Engineer: The target is a bacterial cytoplasmic protein with this sequence: MKSTYLPYSGREGEIKNKVLFERCVTGTLCRWHEYGNKDYHAKYVGEIENGKPYGQGKLTFPNGNKYEGEWKDGKYDGQGTITFSNGDKLVGEYKDGKPWNVKGYDKNENITNKVVNGKKIKN

The starting binder is this nanobody: EVQLVESGGGLVQAGGSLRLSCAASGRSISSYTVGWFRQAPGKERTFVARITGDDGKIYYADSVKGRFTISRDNAKNTVYLQMNSLKPEDTAIYYCAAARSGGALADADYWGQGTQVTVSS

A model of the two together, with the target as the first chain:
Amino acid sequence: MKSTYLPYSGREGEIKNKVLFERCVTGTLCRWHEYGNKDYHAKYVGEIENGKPYGQGKLTFPNGNKYEGEWKDGKYDGQGTITFSNGDKLVGEYKDGKPWNVKGYDKNENITNKVVNGKKIKN
Amino acid sequence: EVQLVESGGGLVQAGGSLRLSCAASGRSISSYTVGWFRQAPGKERTFVARITGDDGKIYYADSVKGRFTISRDNAKNTVYLQMNSLKPEDTAIYYCAAARSGGALADADYWGQGTQVTVSS
């Protein structure tokens, strides 16, 4: 039986955020690592399960874009928000890493687009 | 569970200044995105300014940039809007709003009742 317990994890049972970095290589899948550099890798802070984001958490990219909300199996899944570095946002429900039922807002809080059941709809 | 109360509105001459306060009660809003909208008579409510709870980033509508300053005092559970170089076009009811981290302020969970600002020429 293989253990999937991550060695850097703190004490079980406390509300604590763990840190992961999403590191990608050309021609291969992205993987979650315990170590990285925020200037080059997206940094995750939040709950994890089986070495992957699961539950509540925030991923911040080097360019300043971020996702904040619910995660399942290392992917955006549930209620969440992508915030772009210019202040635009996509707020709502994500499924399997993709916007599912979201409203897009510009930096001035105007609705600019919607995704309804996975389909983009201009506002 | 969060109540927002605006204050500091009033009548002021063009070119003058006012400072609005948005005092929160019920729970700390230090992790919330908090900001201001305004609504002139017969117009839709429009965004003025916000400060995010997670990283403290500040955004302004273009029409107020350089004249208005938003700030947060977590010890007082209060957000301020300093309004300088006021113009008659700034005349409106100013509303405070608070959204949980990641939420859009336009669809905020909590709204104040508003405070009237009137700028006369």

Where do they meet?

Analyst: The complexes are models, and the binding outcomes drawn from them are predictions, not measurements. Numbering runs sequentially along each chain, without an antibody scheme.

The site covers several target strands and a loop containing Lys107, Asn108 and Glu109. The binder's framework residues Phe37 and Phe47 rest against that loop, while its CDR2 forms salt bridges with target Lys58, Lys66 and Glu109. Its CDR3 runs from target Glu68, past Thr81 and Lys89, to Tyr105 and Glu109.

Engineer: What does L105G, in CDR3, do?

Analyst: It is predicted to bind far worse, so the starting sequence remains the working design. Binder Leu105 lies against target Glu109 and hydrogen bonds to it through the backbone. With glycine, the binder cannot be placed reliably. Glycine could still make that bond, so lost packing or added flexibility is the likelier cause.

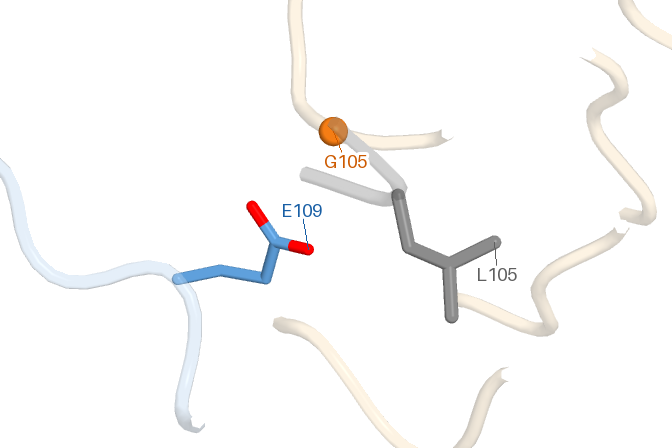
L105G beside target Glu109, with the old side chain in gray, the new in orange and target residues in blue. These views use one predicted model apiece and draw its polar contacts as dashes; the description keeps to bonds found in a majority of the models.

Engineer: And S101Y, in the same loop?

Analyst: Predicted binding is improved, and this becomes the working design. Binder Ser101 hydrogen bonds to target Glu68. Tyrosine instead bonds to target Gln56 and Glu70, lies across those two and Glu68, Gly69, Gln79 and Gly80, and makes a backbone hydrogen bond to Thr81. The target's glycines probably leave a shallow surface suited to a flat ring, with polar partners nearby for the hydroxyl.

The binder also shifts. Its Gly102 backbone switches from target Thr81 to Lys89, and contacts with target Gly87 and Asn108 are lost.

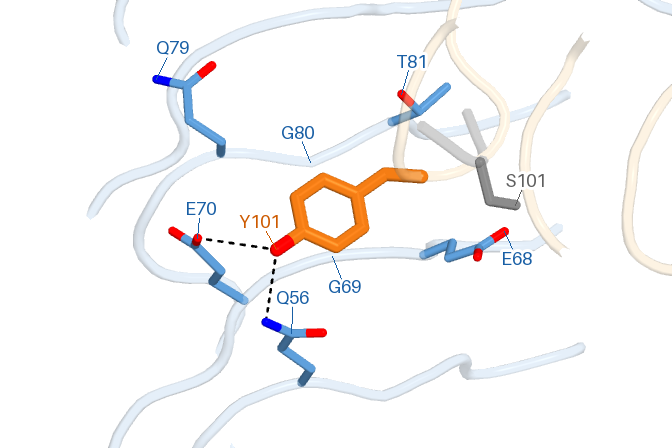
S101Y among target Gln56, Glu68, Gly69, Glu70 and Gln79, with the old binder overlaid on the new pose.

Engineer: With Tyr101 kept, how does A104K in CDR3 fare?

Analyst: Predicted affinity is far lower. Binder Ala104 sits against target Tyr105, and the lysine design yields no trustworthy complex. A long, charged side chain may not fit there, and nearby target Lys89 could repel it.

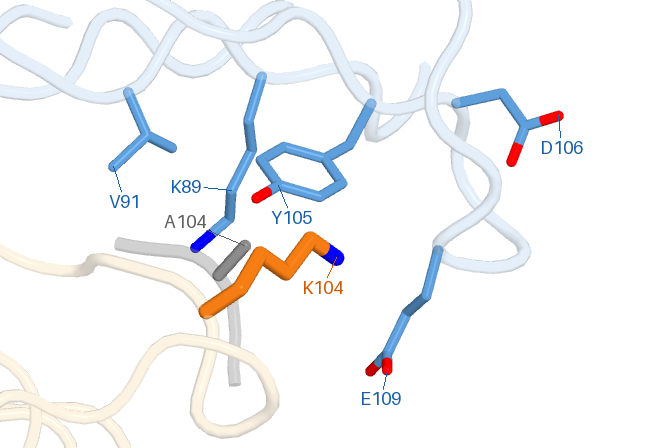
A104K with target Lys89, Val91, Tyr105, Asp106 and Glu109.

Engineer: What about R50F, in CDR2?

Analyst: Predicted binding is greatly reduced. Although close to the target's positive Lys89, binder Arg50 forms a salt bridge with target Glu109, packs against it, and hydrogen bonds to the backbone of target Lys107. Phenylalanine offers neither the charge nor the donor groups, which may be why no dependable binding arrangement emerges.

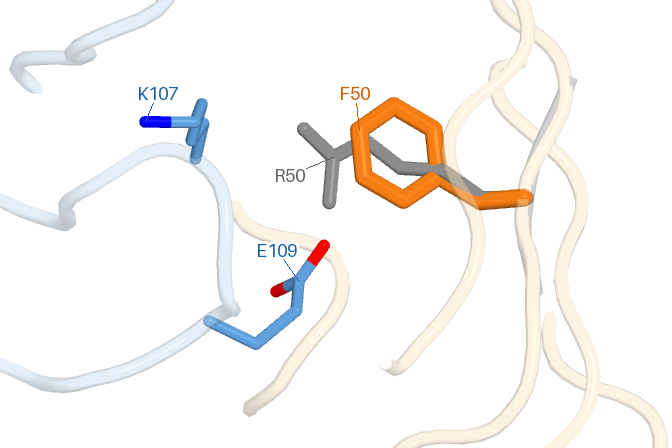
R50F near target Lys107 and Glu109, with the variant overlaid on the earlier design's pose.

Engineer: Back in CDR3, what comes of G102N?

Analyst: It is predicted to bind better, making S101Y/G102N the working design. Binder Gly102 offers only a backbone hydrogen bond to target Lys89. Asparagine keeps it and adds packing and a hydrogen bond with target Glu68, whose carboxylate suits a neutral amide donor. That apparently outweighs losing the salt bridge from binder Asp54 to target Lys66 and the contact of binder Tyr101 with target Gly80.

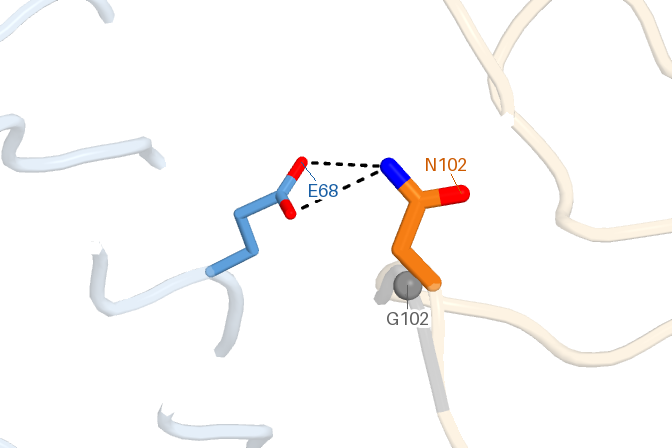
G102N beside target Glu68.

Engineer: What happens with Y101P?

Analyst: This design is predicted to bind far worse. Proline keeps no consistent contact with the target, giving up the ring's packing and the bonds to Gln56, Glu70 and Thr81. It also constrains the backbone, which may explain why neighboring binder Asn102 trades its backbone bond to target Lys89 for one to Thr81.

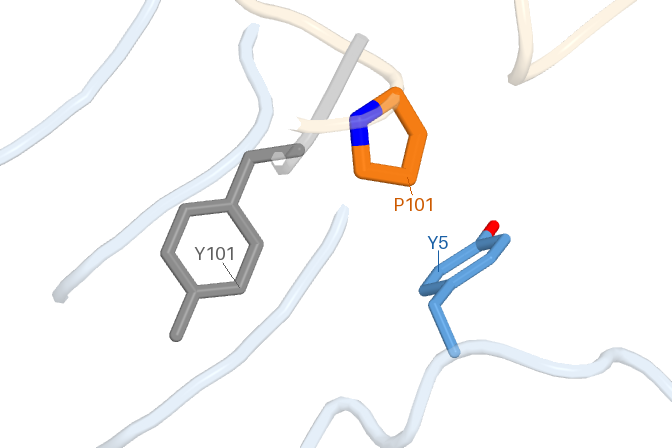
Y101P with target Tyr5, the old binder overlaid on the new pose.

Engineer: And Y101A?

Analyst: Predicted affinity is again far lower. Alanine only grazes target Lys89, and binder Asn102 loses its hydrogen bonds to target Glu68 and Lys89. Since alanine lacks proline's backbone constraint, the two designs together point to the missing tyrosine side chain, which may also hold its neighbor in position.

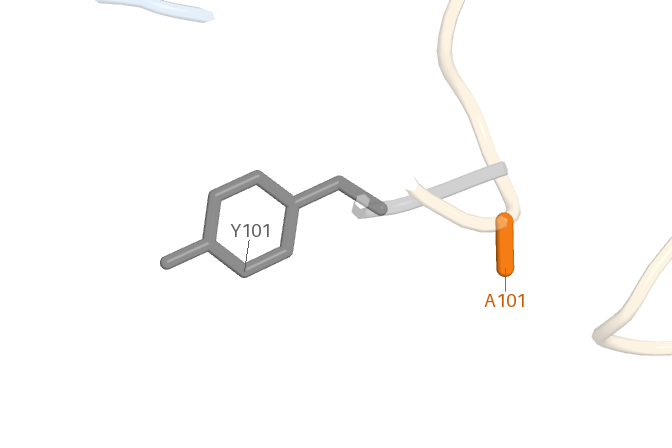
Y101A with the old binder overlaid on the new pose and no target residue near enough to draw.

Engineer: How does N102S compare with the working design?

Analyst: Predicted binding is much reduced. Serine retains both the hydrogen bond to target Glu68 and the backbone bond to target Lys89, and binder Asp54 regains its salt bridge with target Lys66. What disappears is the packing against Glu68. Asparagine's extra reach may matter, though so small a contact change hardly explains so large a drop.

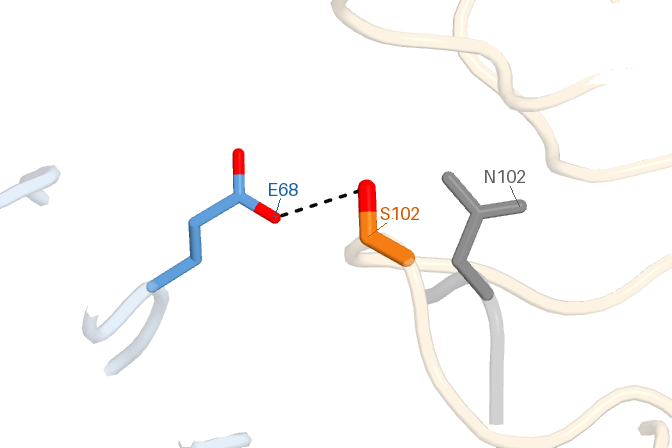
N102S beside target Glu68.

Engineer: What is the effect of D54S, in CDR2?

Analyst: It is predicted to bind worse. Binder Asp54 lies near target Glu68, so removing its negative charge might seem helpful. Yet serine merely brushes target Lys58 and Glu68. Aspartate may retain a longer-range attraction to target Lys58 and Lys66, its partners in the starting design, but the contacts do not settle this.

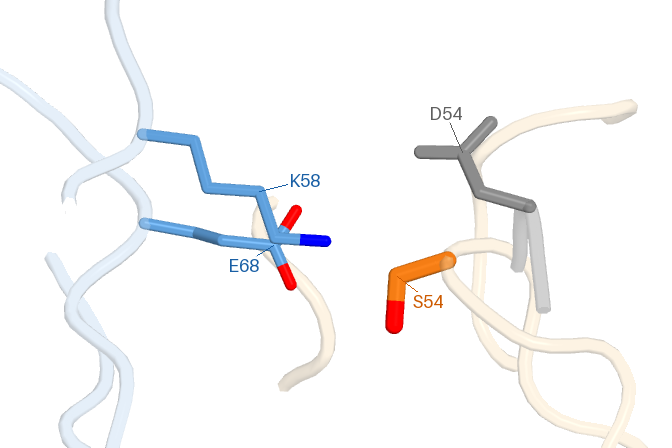
D54S with target Lys58 and Glu68.

Engineer: And the CDR3 substitution N102D?

Analyst: Predicted affinity is much lower. The backbone bond to target Lys89 survives, but the hydrogen bond and packing with target Glu68 are gone. Aspartate has nearly the shape of asparagine, so the likely cause is replacing a donor with a negative charge next to another carboxylate.

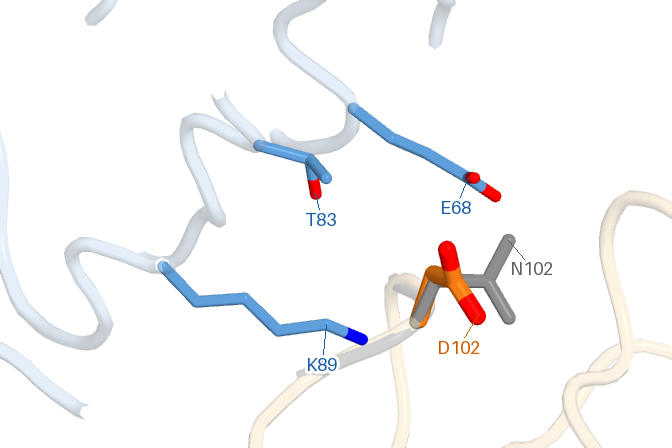
N102D with target Glu68, Thr83 and Lys89.

Engineer: What does N102L give?

Analyst: It is predicted to bind far worse. Leucine packs against target Glu68 and Thr81, but its side chain cannot hydrogen bond, and its backbone bond moves from target Lys89 to Thr81. Binder Tyr101 also loses its bonds to target Gln56 and Glu70. Packing alone seems insufficient on this polar patch, so Asn102 stays.

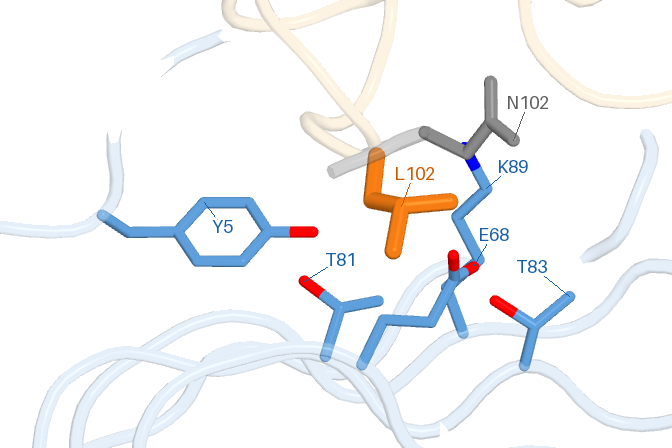
N102L among target Tyr5, Glu68, Thr81, Thr83 and Lys89.

Engineer: Further along CDR3, what about D107I?

Analyst: Predicted binding is sharply reduced. Binder Asp107 rests on target Tyr105. Isoleucine keeps that contact and adds target Val91, while binder Asn102 stops packing against target Glu68. The loss is not clearly explained. Aspartate's charge may help near target Lys103, although the salt bridge they form in the starting design is absent from the working design.

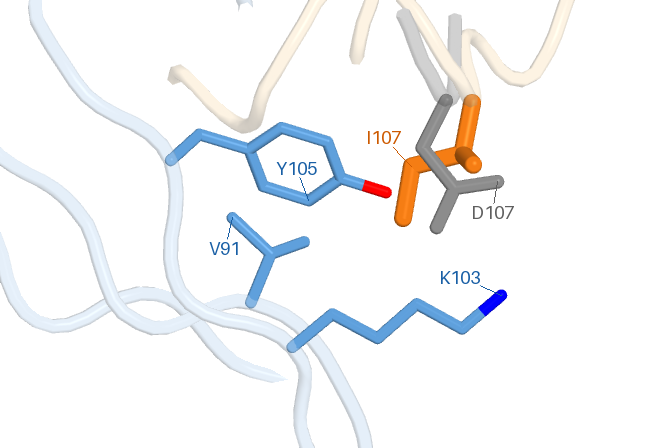
D107I with target Val91, Lys103 and Tyr105.

Engineer: How does R100L, also in CDR3, turn out?

Analyst: Its predicted affinity is far lower. Binder Arg100 only skims target Glu70, Gln79 and Thr81, and leucine skims Thr81 alone. Binder Asp107 gains a salt bridge with target Lys103, while binder Asn102 loses its packing on target Glu68. Direct contacts explain little here, though arginine may complement the acidic patch or support the loop's shape.

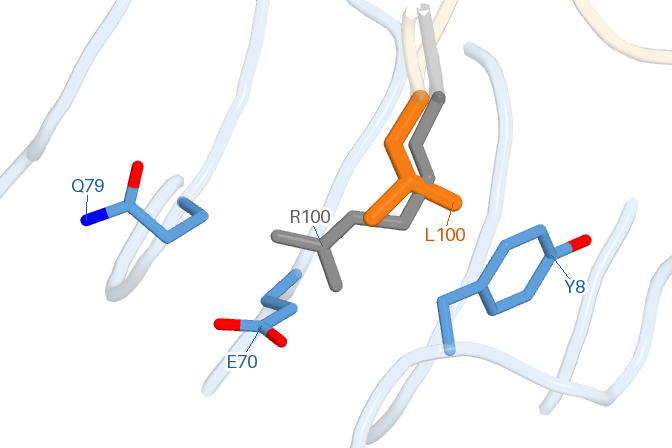
R100L with target Tyr8, Glu70 and Gln79.

Engineer: What about A104F?

Analyst: It is predicted to bind much worse. With a bulky ring replacing the methyl group against target Tyr105, the binder finds no convincing position. Lysine has the same effect with very different chemistry, which suggests that size is the shared problem.

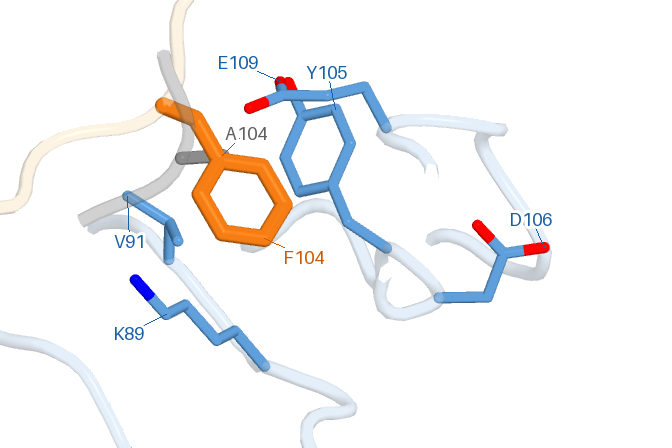
A104F with target Lys89, Val91, Tyr105, Asp106 and Glu109.

Engineer: And G103L, next to it?

Analyst: Predicted binding is greatly reduced. The backbone bond to target Lys89 persists, but leucine's side chain adds no contact. Binder Tyr101 leaves target Gln56 and gains a hydrogen bond to Glu68. Glycine probably allows a loop shape that leucine distorts.

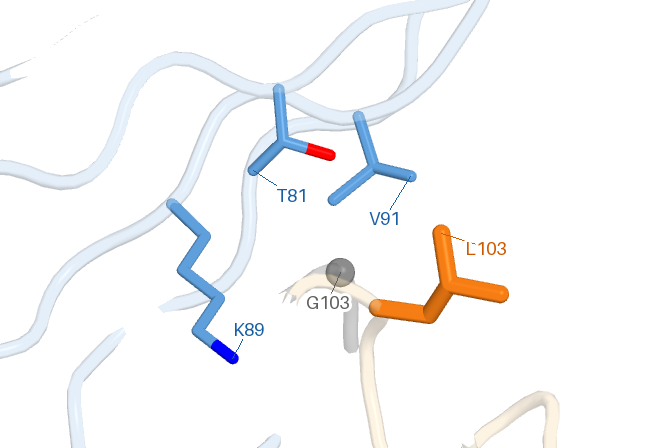
G103L with target Thr81, Lys89 and Val91.

Engineer: Which design is best overall?

Analyst: S101Y/G102N is predicted to bind far better than the starting nanobody, with moderate confidence in its modelled interface. Its sequence is: EVQLVESGGGLVQAGGSLRLSCAASGRSISSYTVGWFRQAPGKERTFVARITGDDGKIYYADSVKGRFTISRDNAKNTVYLQMNSLKPEDTAIYYCAAARYNGALADADYWGQGTQVTVSS

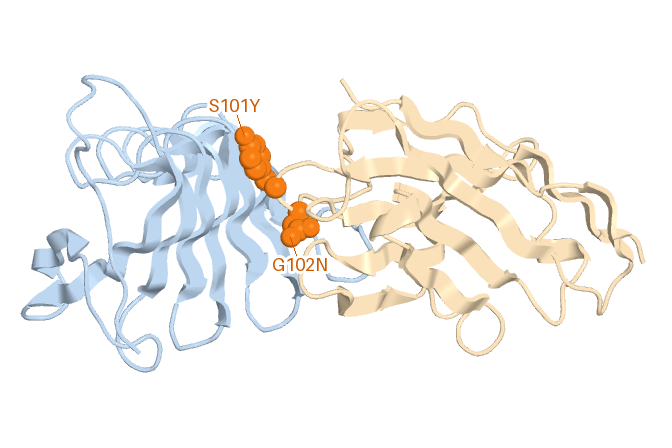
The whole final complex, with the target in pale blue, the binder in pale orange and the S101Y/G102N side chains as orange spheres.

Engineer: So what does this target want from a binder?

Analyst: The predictions favor a CDR3 that combines packing with hydrogen bonding across the strands. At binder position 101, that means tyrosine, lying over target Gly69 and reaching Gln56 and Glu70. At 102, it means asparagine, which both packs against target Glu68 and bonds to it, as glycine, serine, aspartate and leucine do not. Binder Gly103 and Ala104 are best kept small. Around target Glu109, the models favor the binder's positive Arg50 and its Leu105, alongside Phe37, Phe47 and Ala106, which make contacts but are untested.

The predictions argue against bulk at binder positions 103 and 104, negative charge at 102, and glycine at 105. They also favor keeping binder Asp54, Arg100 and Asp107. These charged residues look dispensable from their contacts, yet the neutral substitution at each lowers predicted affinity.